Mutating a minibinder against a Streptomyces coelicolor tyrosine phosphatase

The target, low molecular weight protein-tyrosine-phosphatase from Streptomyces coelicolor: MTYRVCFVCTGNICRSPMAEAVFRARVEDAGLGHLVEADSAGTGGWHEGEGADPRTEAVLADHGYGLDHAARQFQQSWFSRLDLVVALDAGHLRALRRLAPTERDAAKVRLLRSYDPAVAGGDLDVPDPYYGGRDGFEECLEMVEAASTGLLAAVREQVEGRAA

The starting binder, 86 residues long: MKEENLTPEQRKLYNEVDKLGDKIFEEAKKGDGEYSVGELANIYTEEMFKLVKKYLKDDPKLAHKFAHLAGKKHHEKFEELKKKLN

Predicted complex (target, then binder):
Amino acid sequence: MTYRVCFVCTGNICRSPMAEAVFRARVEDAGLGHLVEADSAGTGGWHEGEGADPRTEAVLADHGYGLDHAARQFQQSWFSRLDLVVALDAGHLRALRRLAPTERDAAKVRLLRSYDPAVAGGDLDVPDPYYGGRDGFEECLEMVEAASTGLLAAVREQVEGRAA
Amino acid sequence: MKEENLTPEQRKLYNEVDKLGDKIFEEAKKGDGEYSVGELANIYTEEMFKLVKKYLKDDPKLAHKFAHLAGKKHHEKFEELKKKLN
């Protein structure tokens, strides 16, 4: 009976674990922890079992977020139990929709930054911070935080409608 | 880790990663296949990490440092190409 959100990037060590940690904190702060579950995955499996990138962990810790993470590859079979699949960039969006077994499942896939009203009509990608320095990870966190406000509002509306 | 300090074996691996990137990037430039530029960028990242981890499987920290060095050029090329499509 929970609303299930999965954040997806490529390797599941930088962007999507960061989004998971931020969104989970927002859900808990809103008192929705018993109605909403968040996790994350990668389109690829080459980091499976690894923790998050140390730079992701450091930025989250510096901003008061917790994360307990093991990387995993997103599976086609998960669409049936997920309510929302949040892609970190347009490449992830297209890959996930291609993977989806039905049009209904494909419709569950949305871009993270589509929930940030400040970027309407602009670039909705969260750039991969892997090859940059600390500033890239801080920028990623800022983008994730900004989008998570709108995402929480959208998810709250869904779970409150279900409870009615 | 610096490119000028690579061992001969690491240099061979660097060159293999570079060839992989060139091949996938040329497909992205052509633009008539079934995969978008973003999807091809992600495919490159996956294949590059598989290659690096295969040769450096006993030292995951070294593998990540090497991937950071070897993968940066094509990462930037893919990012630039994606901007042209926006």
């Amino acid at each position: 009976m929970t609303y299930r959100v999965c954040f997806v990037c490529t390797g599941n060590i930088c962007r999507s674990p960061m989004a998971e940690a931020v969104f989970r904190a927002r859900v808990e702060d809103a008192g929705l922890g018993h109605l909403v579950e968040a996790d994350s995955a990668g389109t690829g499996g080459w980091h499976e079992g690894e923790g998050a990138d140390p730079r992701t962990e450091a930025v989250l810790a510096d901003h008061g977020y917790g994360l307990d993470h093991a990387a995993r590859q997103f599976q086609q079979s998960w669409f049936s139990r997920l309510d929302l699949v949040v892609a970190l960039d347009a490449g992830h969006l297209r890959a996930l929709r291609r993977l989806a077994p039905t049009e209904r499942d494909a419709a569950k896939v949305r871009l993270l930054r589509s929930y940030d009203p400040a970027v309407a009509g602009g670039d909705l990608d969260v750039p991969d911070p892997y090859y940059g320095g600390r500033d890239g990870f801080e920028e990623c966190l800022e983008m994730v935080e900004a989008a998570s406000t709108g995402l929480l509002a959208a998810v709250r509306e869904q779970v409150e409608g279900r409870a009615a | 880790m610096k490119e000028e300090n690579l061992t001969p074996e690491q240099r061979k691996l660097y060159n293999e990663v570079d060839k992989l990137g060139d091949k996938i990037f040329e497909e992205a430039k052509k633009g008539d296949g079934e995969y978008s530029v973003g999807e091809l960028a992600n495919i490159y990242t996956e294949e590059m990490f598989k290659l690096v981890k295969k040769y450096l499987k006993d030292d995951p920290k070294l593998a990540h440092k090497f991937a950071h060095l070897a993968g940066k050029k094509h990462h930037e090329k893919f990012e630039e190409l994606k901007k042209k499509l926006n």

The site lies mostly on target loops, with an aromatic patch (Trp46, His47, Tyr130, Tyr131), acidic residues such as Glu50 and Asp89, and Arg94 and Arg98 to one side. The binder meets it with helices 2 and 3 and the loop before helix 2. All structures and effects on binding here are computed by a model, not measured.

Round 1. With E46K+H64Q+H68D, predicted affinity falls sharply from the start. Beforehand, binder Glu46 on helix 2 rests against target Trp46, while on helix 3 His64 hydrogen-bonds to target Glu50 and Tyr130, and His68 lies against target Tyr130 and Tyr131. The mutant cannot be placed reliably, and this round cannot apportion the blame.

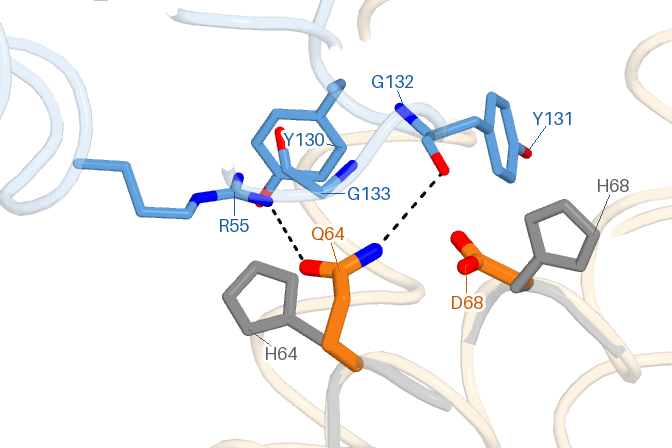
H64Q and H68D near target Arg55, Tyr130 and Tyr131, with the old binder laid onto the new pose; old side chains are gray, new ones orange and target residues blue. Here and below, any dashes link polar atoms that lie close in one sampled model; the description keeps to bonds found in a majority of the models.

Round 2. H64M+K82R is far less likely to bind, by the model, and the start remains the current lead. No dependable pose emerges. Binder Lys82 has no steady contact at this stage, so suspicion falls on Met64, which cannot reproduce the histidine's side-chain hydrogen bonds to target Glu50 and Tyr130.

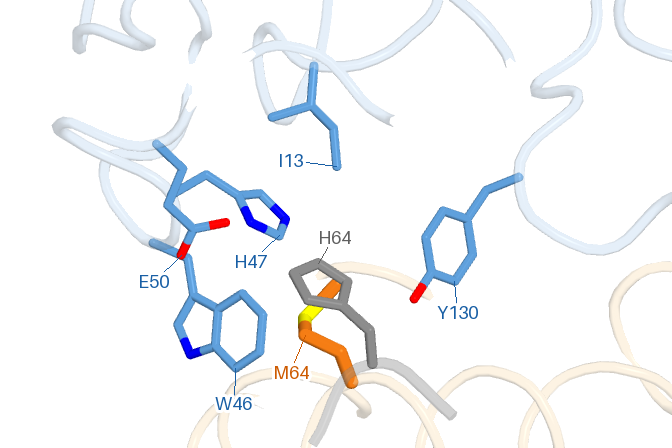
H64M beside target Trp46, His47, Glu50 and Tyr130.

Round 3. F49W is expected to be a stronger binder and becomes the current lead. On helix 2, both the old and new rings sit against target Trp46, His47 and Tyr130. Since the partners are unchanged, the larger indole probably covers the same aromatic patch more fully.

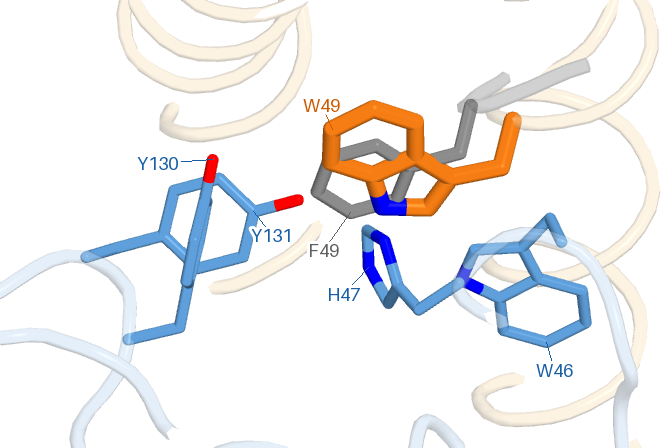
F49W among target Trp46, His47, Tyr130 and Tyr131.

Round 4. Y35K+G38V raises predicted affinity greatly, and both mutations are carried forward. Binder loop position 35 gives up its contact with target Arg98. On helix 2, Gly38 only grazes target Gly91, whereas Val38 packs against target Asp89. Binder Asn42 switches its hydrogen bond from target Thr10 to Asp89, while binder Glu39 and Lys82 lose touch with target Gly91 and Asp125, respectively. Valine may fill space that glycine leaves empty, but neither mutation is tested alone.

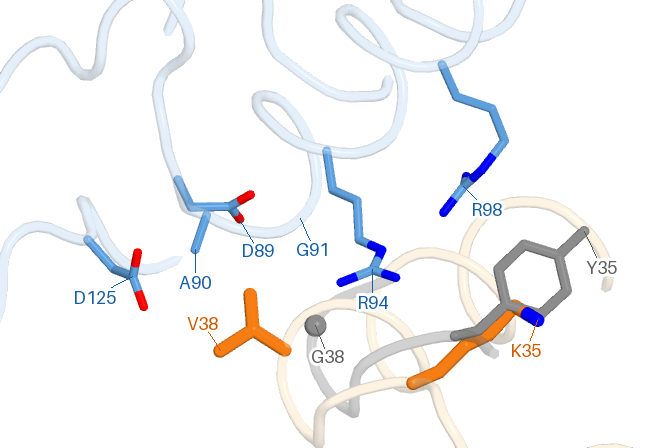
G38V and Y35K with target Asp89, Gly91, Arg94 and Arg98.

Round 5. H68Y leaves predicted affinity about level and is not kept. Binder His68 lies against target Tyr130 and Tyr131; the tyrosine engages just Tyr131, adding a hydrogen bond to its backbone. Binder His64 also stops packing against target Tyr130, so gains and losses may cancel.

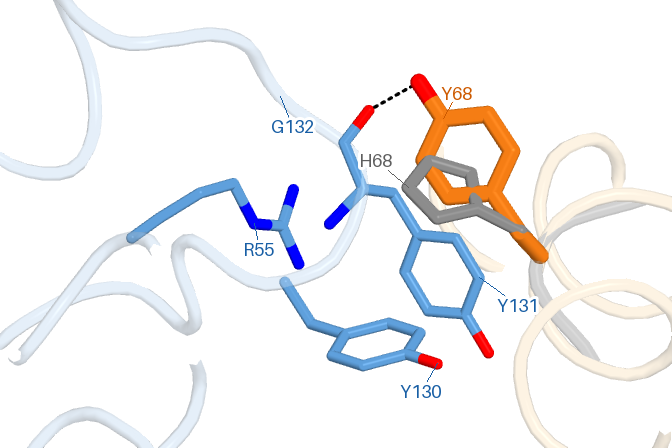
H68Y near target Arg55, Tyr130 and Tyr131.

Round 6. H75W+N86Y is expected to be a much weaker binder. In the current lead, His75 on helix 3 leans on target Tyr131, and the terminal Asn86 only brushes target Asp123. Tryptophan may be too bulky at position 75, though the paired mutations and an uncertain pose leave that unproven.

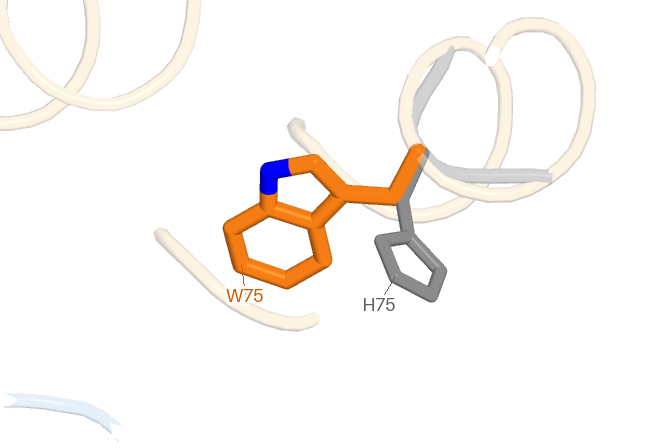
H75W, with the old binder superimposed on the new pose.

Round 7. E34K+N42D+P60K makes the design far less likely to bind, by the model. Binder Glu34 and Pro60 have only glancing contact with target Arg94 and Glu50, whereas Asn42 hydrogen-bonds to target Asp89. The mutant has no trustworthy placement, but repulsion is plausible: Asp42 would face that target acid, and Lys34 would approach target Arg94.

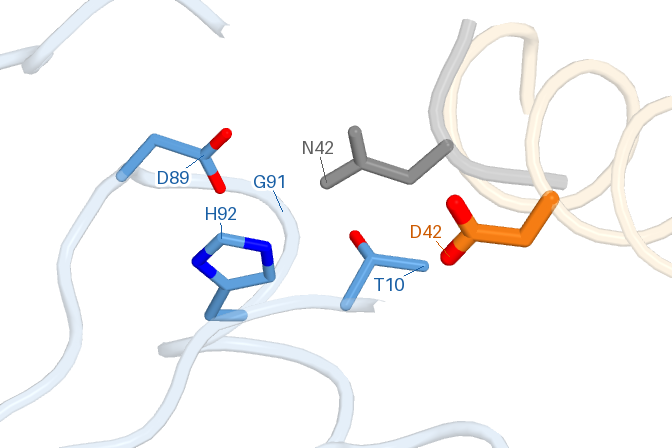
N42D beside target Thr10, Asp89, Gly91 and His92.

Round 8. Predicted affinity rises slightly with D22K+A41K+A63S, which becomes the current lead. Binder positions 22 and 63 make no steady target contact before or after, and Lys41 on helix 2 just reaches target Asp128. Elsewhere, binder Lys82 gains salt bridges to target Asp123 and Asp125. Extra positive charge may suit this acidic stretch, but no single mutation can take the credit.

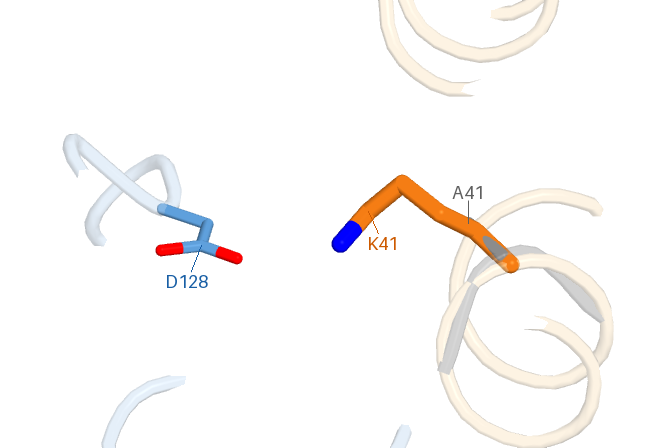
A41K near target Asp128.

Round 9. K57P is about as likely to bind as the current lead, by the model, and is set aside. This binder loop position has no lasting target contact with either side chain. Contacts appear elsewhere, including binder Val38 against target Asp125 and binder His68 against target Tyr131, without a computed benefit.

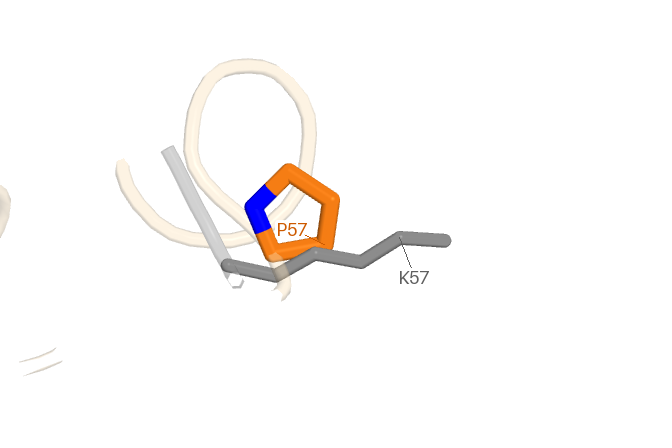
K57P in the binder.

Round 10. H68D lowers predicted affinity and is dropped. Binder His68 rests on target Tyr130, whereas the short aspartate hardly reaches Tyr130 or Tyr131. Binder His64 and Lys72 also lose their packing on these tyrosines. A new backbone hydrogen bond between His64 and target Tyr130 and a salt bridge from binder Glu34 to target Arg98 apparently do not compensate. Since tyrosine is tolerated here, the position seems to prefer a ring.

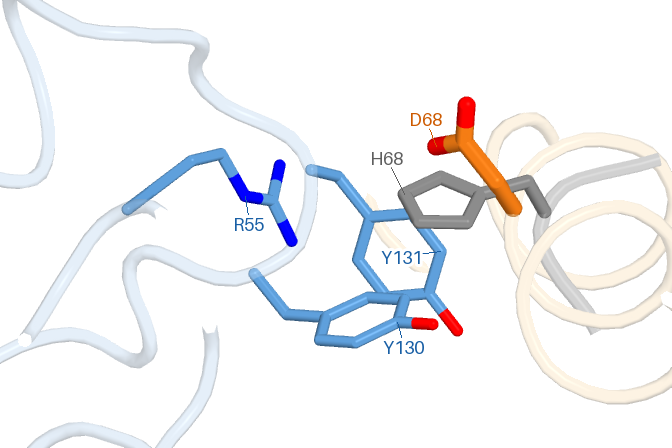
H68D with target Arg55, Tyr130 and Tyr131.

Round 11. With Y44F+K65E, predicted affinity barely moves, and the current lead stands. Neither position, on helices 2 and 3 respectively, holds a target contact before or after. Backbone hydrogen bonds form from binder Glu46 to target Trp46 and from binder His64 to target Tyr130, perhaps offset by binder Lys35 nearing the like-charged target Arg98.

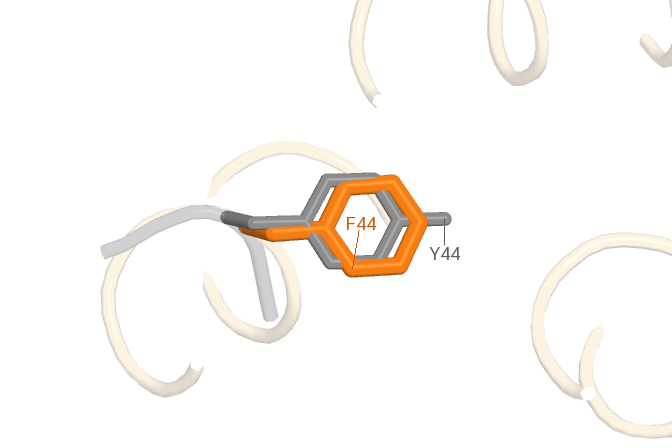
Y44F in the binder.

Round 12. E46K+H68D+H75F is expected to be a far weaker binder. It replaces binder Glu46, which hydrogen-bonds to target Thr43 and lies against Trp46, along with the histidines that cover target Tyr130 and Tyr131. The model finds no convincing arrangement. H68D alone costs less, suggesting that at least one of the other mutations adds to the damage.

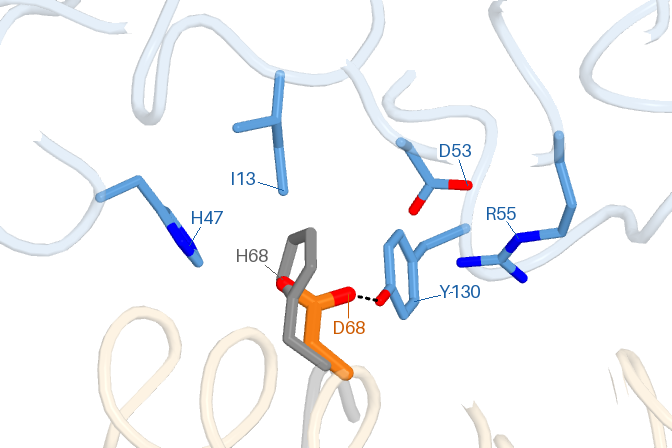
H68D near target His47, Asp53, Arg55 and Tyr130, with the old binder laid onto the new pose.

Round 13. N42T+K82N sends predicted affinity steeply down, with no reliable pose. In the current lead, Asn42 hydrogen-bonds to target Asp89, and Lys82 on helix 3 pairs with target Asp123 and Asp125. Threonine may be too short for the former role, and neutral asparagine cannot form salt bridges. Either loss could dominate.

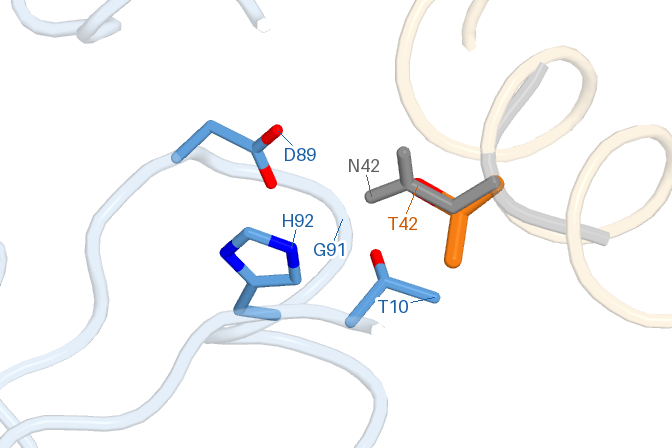
N42T beside target Thr10, Asp89, Gly91 and His92.

Round 14. E46K alone is much less likely to bind, by the model. Binder Glu46 engages target Thr43 and Trp46, but with lysine the complex can no longer be placed with confidence. A long, positive side chain appears unwelcome here, which could also be enough to explain rounds 1 and 12.

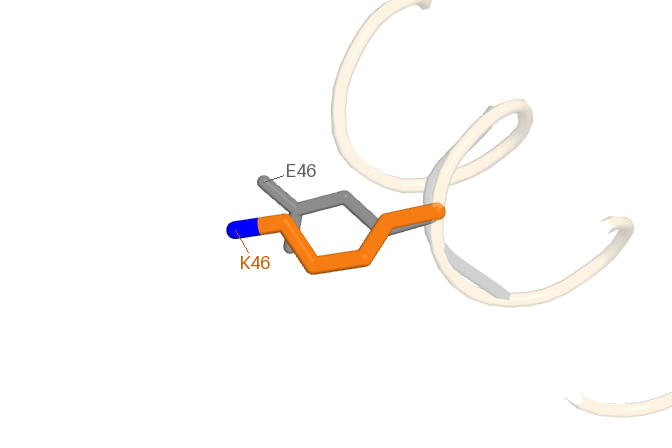
E46K, with the old binder overlaid on the new pose.

Round 15. For K22D+V38E+H64S, predicted affinity falls heavily and the pose is uncertain. Binder position 22, on helix 1, has no steady contact to lose. Glu38, however, would put an acid where valine meets target Asp89, and Ser64 is probably too small to span target Glu50 and Tyr130 as histidine does. These effects cannot be separated.

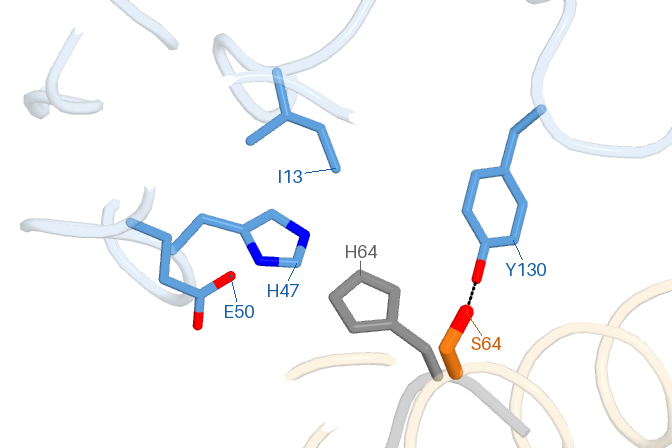
H64S near target Ile13, His47, Glu50 and Tyr130.

Round 16. E46F is expected to bind about as well as the current lead and is not adopted. Phenylalanine gives up the hydrogen bond to target Thr43, keeps contact with Trp46 and adds packing against target Gly44. Elsewhere, binder Val38 reaches target Ala90, and target Arg98 pairs with binder Glu34 but also nears Lys35. Negative charge thus seems dispensable at binder position 46, so the trouble with lysine more likely comes from adding a positive one.

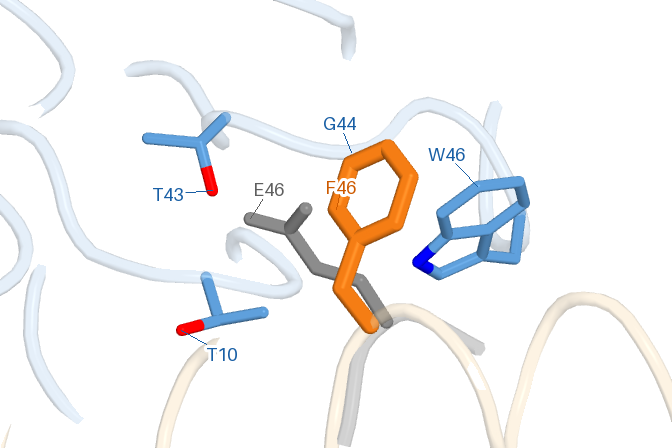
E46F with target Thr10, Thr43, Gly44 and Trp46.

The best design comes from round 8, carries D22K+Y35K+G38V+A41K+F49W+A63S, and is expected to be a far stronger binder than the start, with a confidently modelled interface.

Its sequence: MKEENLTPEQRKLYNEVDKLGKKIFEEAKKGDGEKSVVELKNIYTEEMWKLVKKYLKDDPKLSHKFAHLAGKKHHEKFEELKKKLN

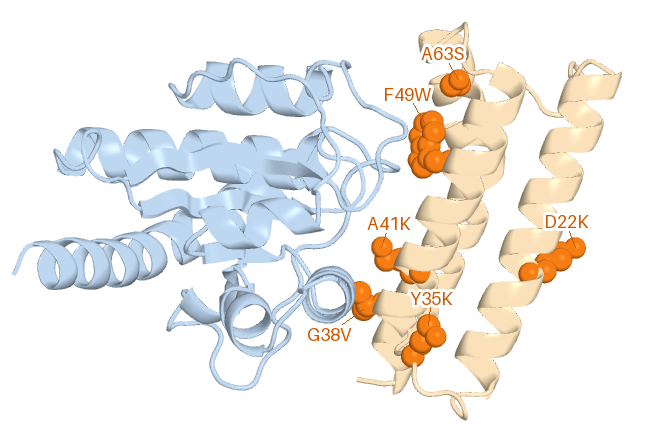
The final complex, with the target pale blue, the binder pale orange and side chains that differ from the start as orange spheres.

The predictions favor a binder that covers the target's aromatic patch with rings. Binder Trp49, the only gain traced to a single mutation, meets target Trp46, His47 and Tyr130. Binder His64 links target Glu50 and Tyr130, position 68 accepts histidine or tyrosine, and Lys72 and His75 lie against target Tyr131. Binder position 46 takes glutamate or phenylalanine against target Trp46.

Around that patch, the favored design meets target Asp89 with a small hydrophobic Val38 and a neutral hydrogen-bonding Asn42. Opposite charges complete the interface: binder Glu39 with target Arg94, binder Lys53 with target Glu50, and binder Lys82 with target Asp123 and Asp125.

By the model, the clearest things to avoid in the binder are lysine at 46 and aspartate at 68. Acids facing target Asp89, and replacements for binder Asn42, His64, His75 or Lys82, also look risky, although that evidence comes only from combined mutations.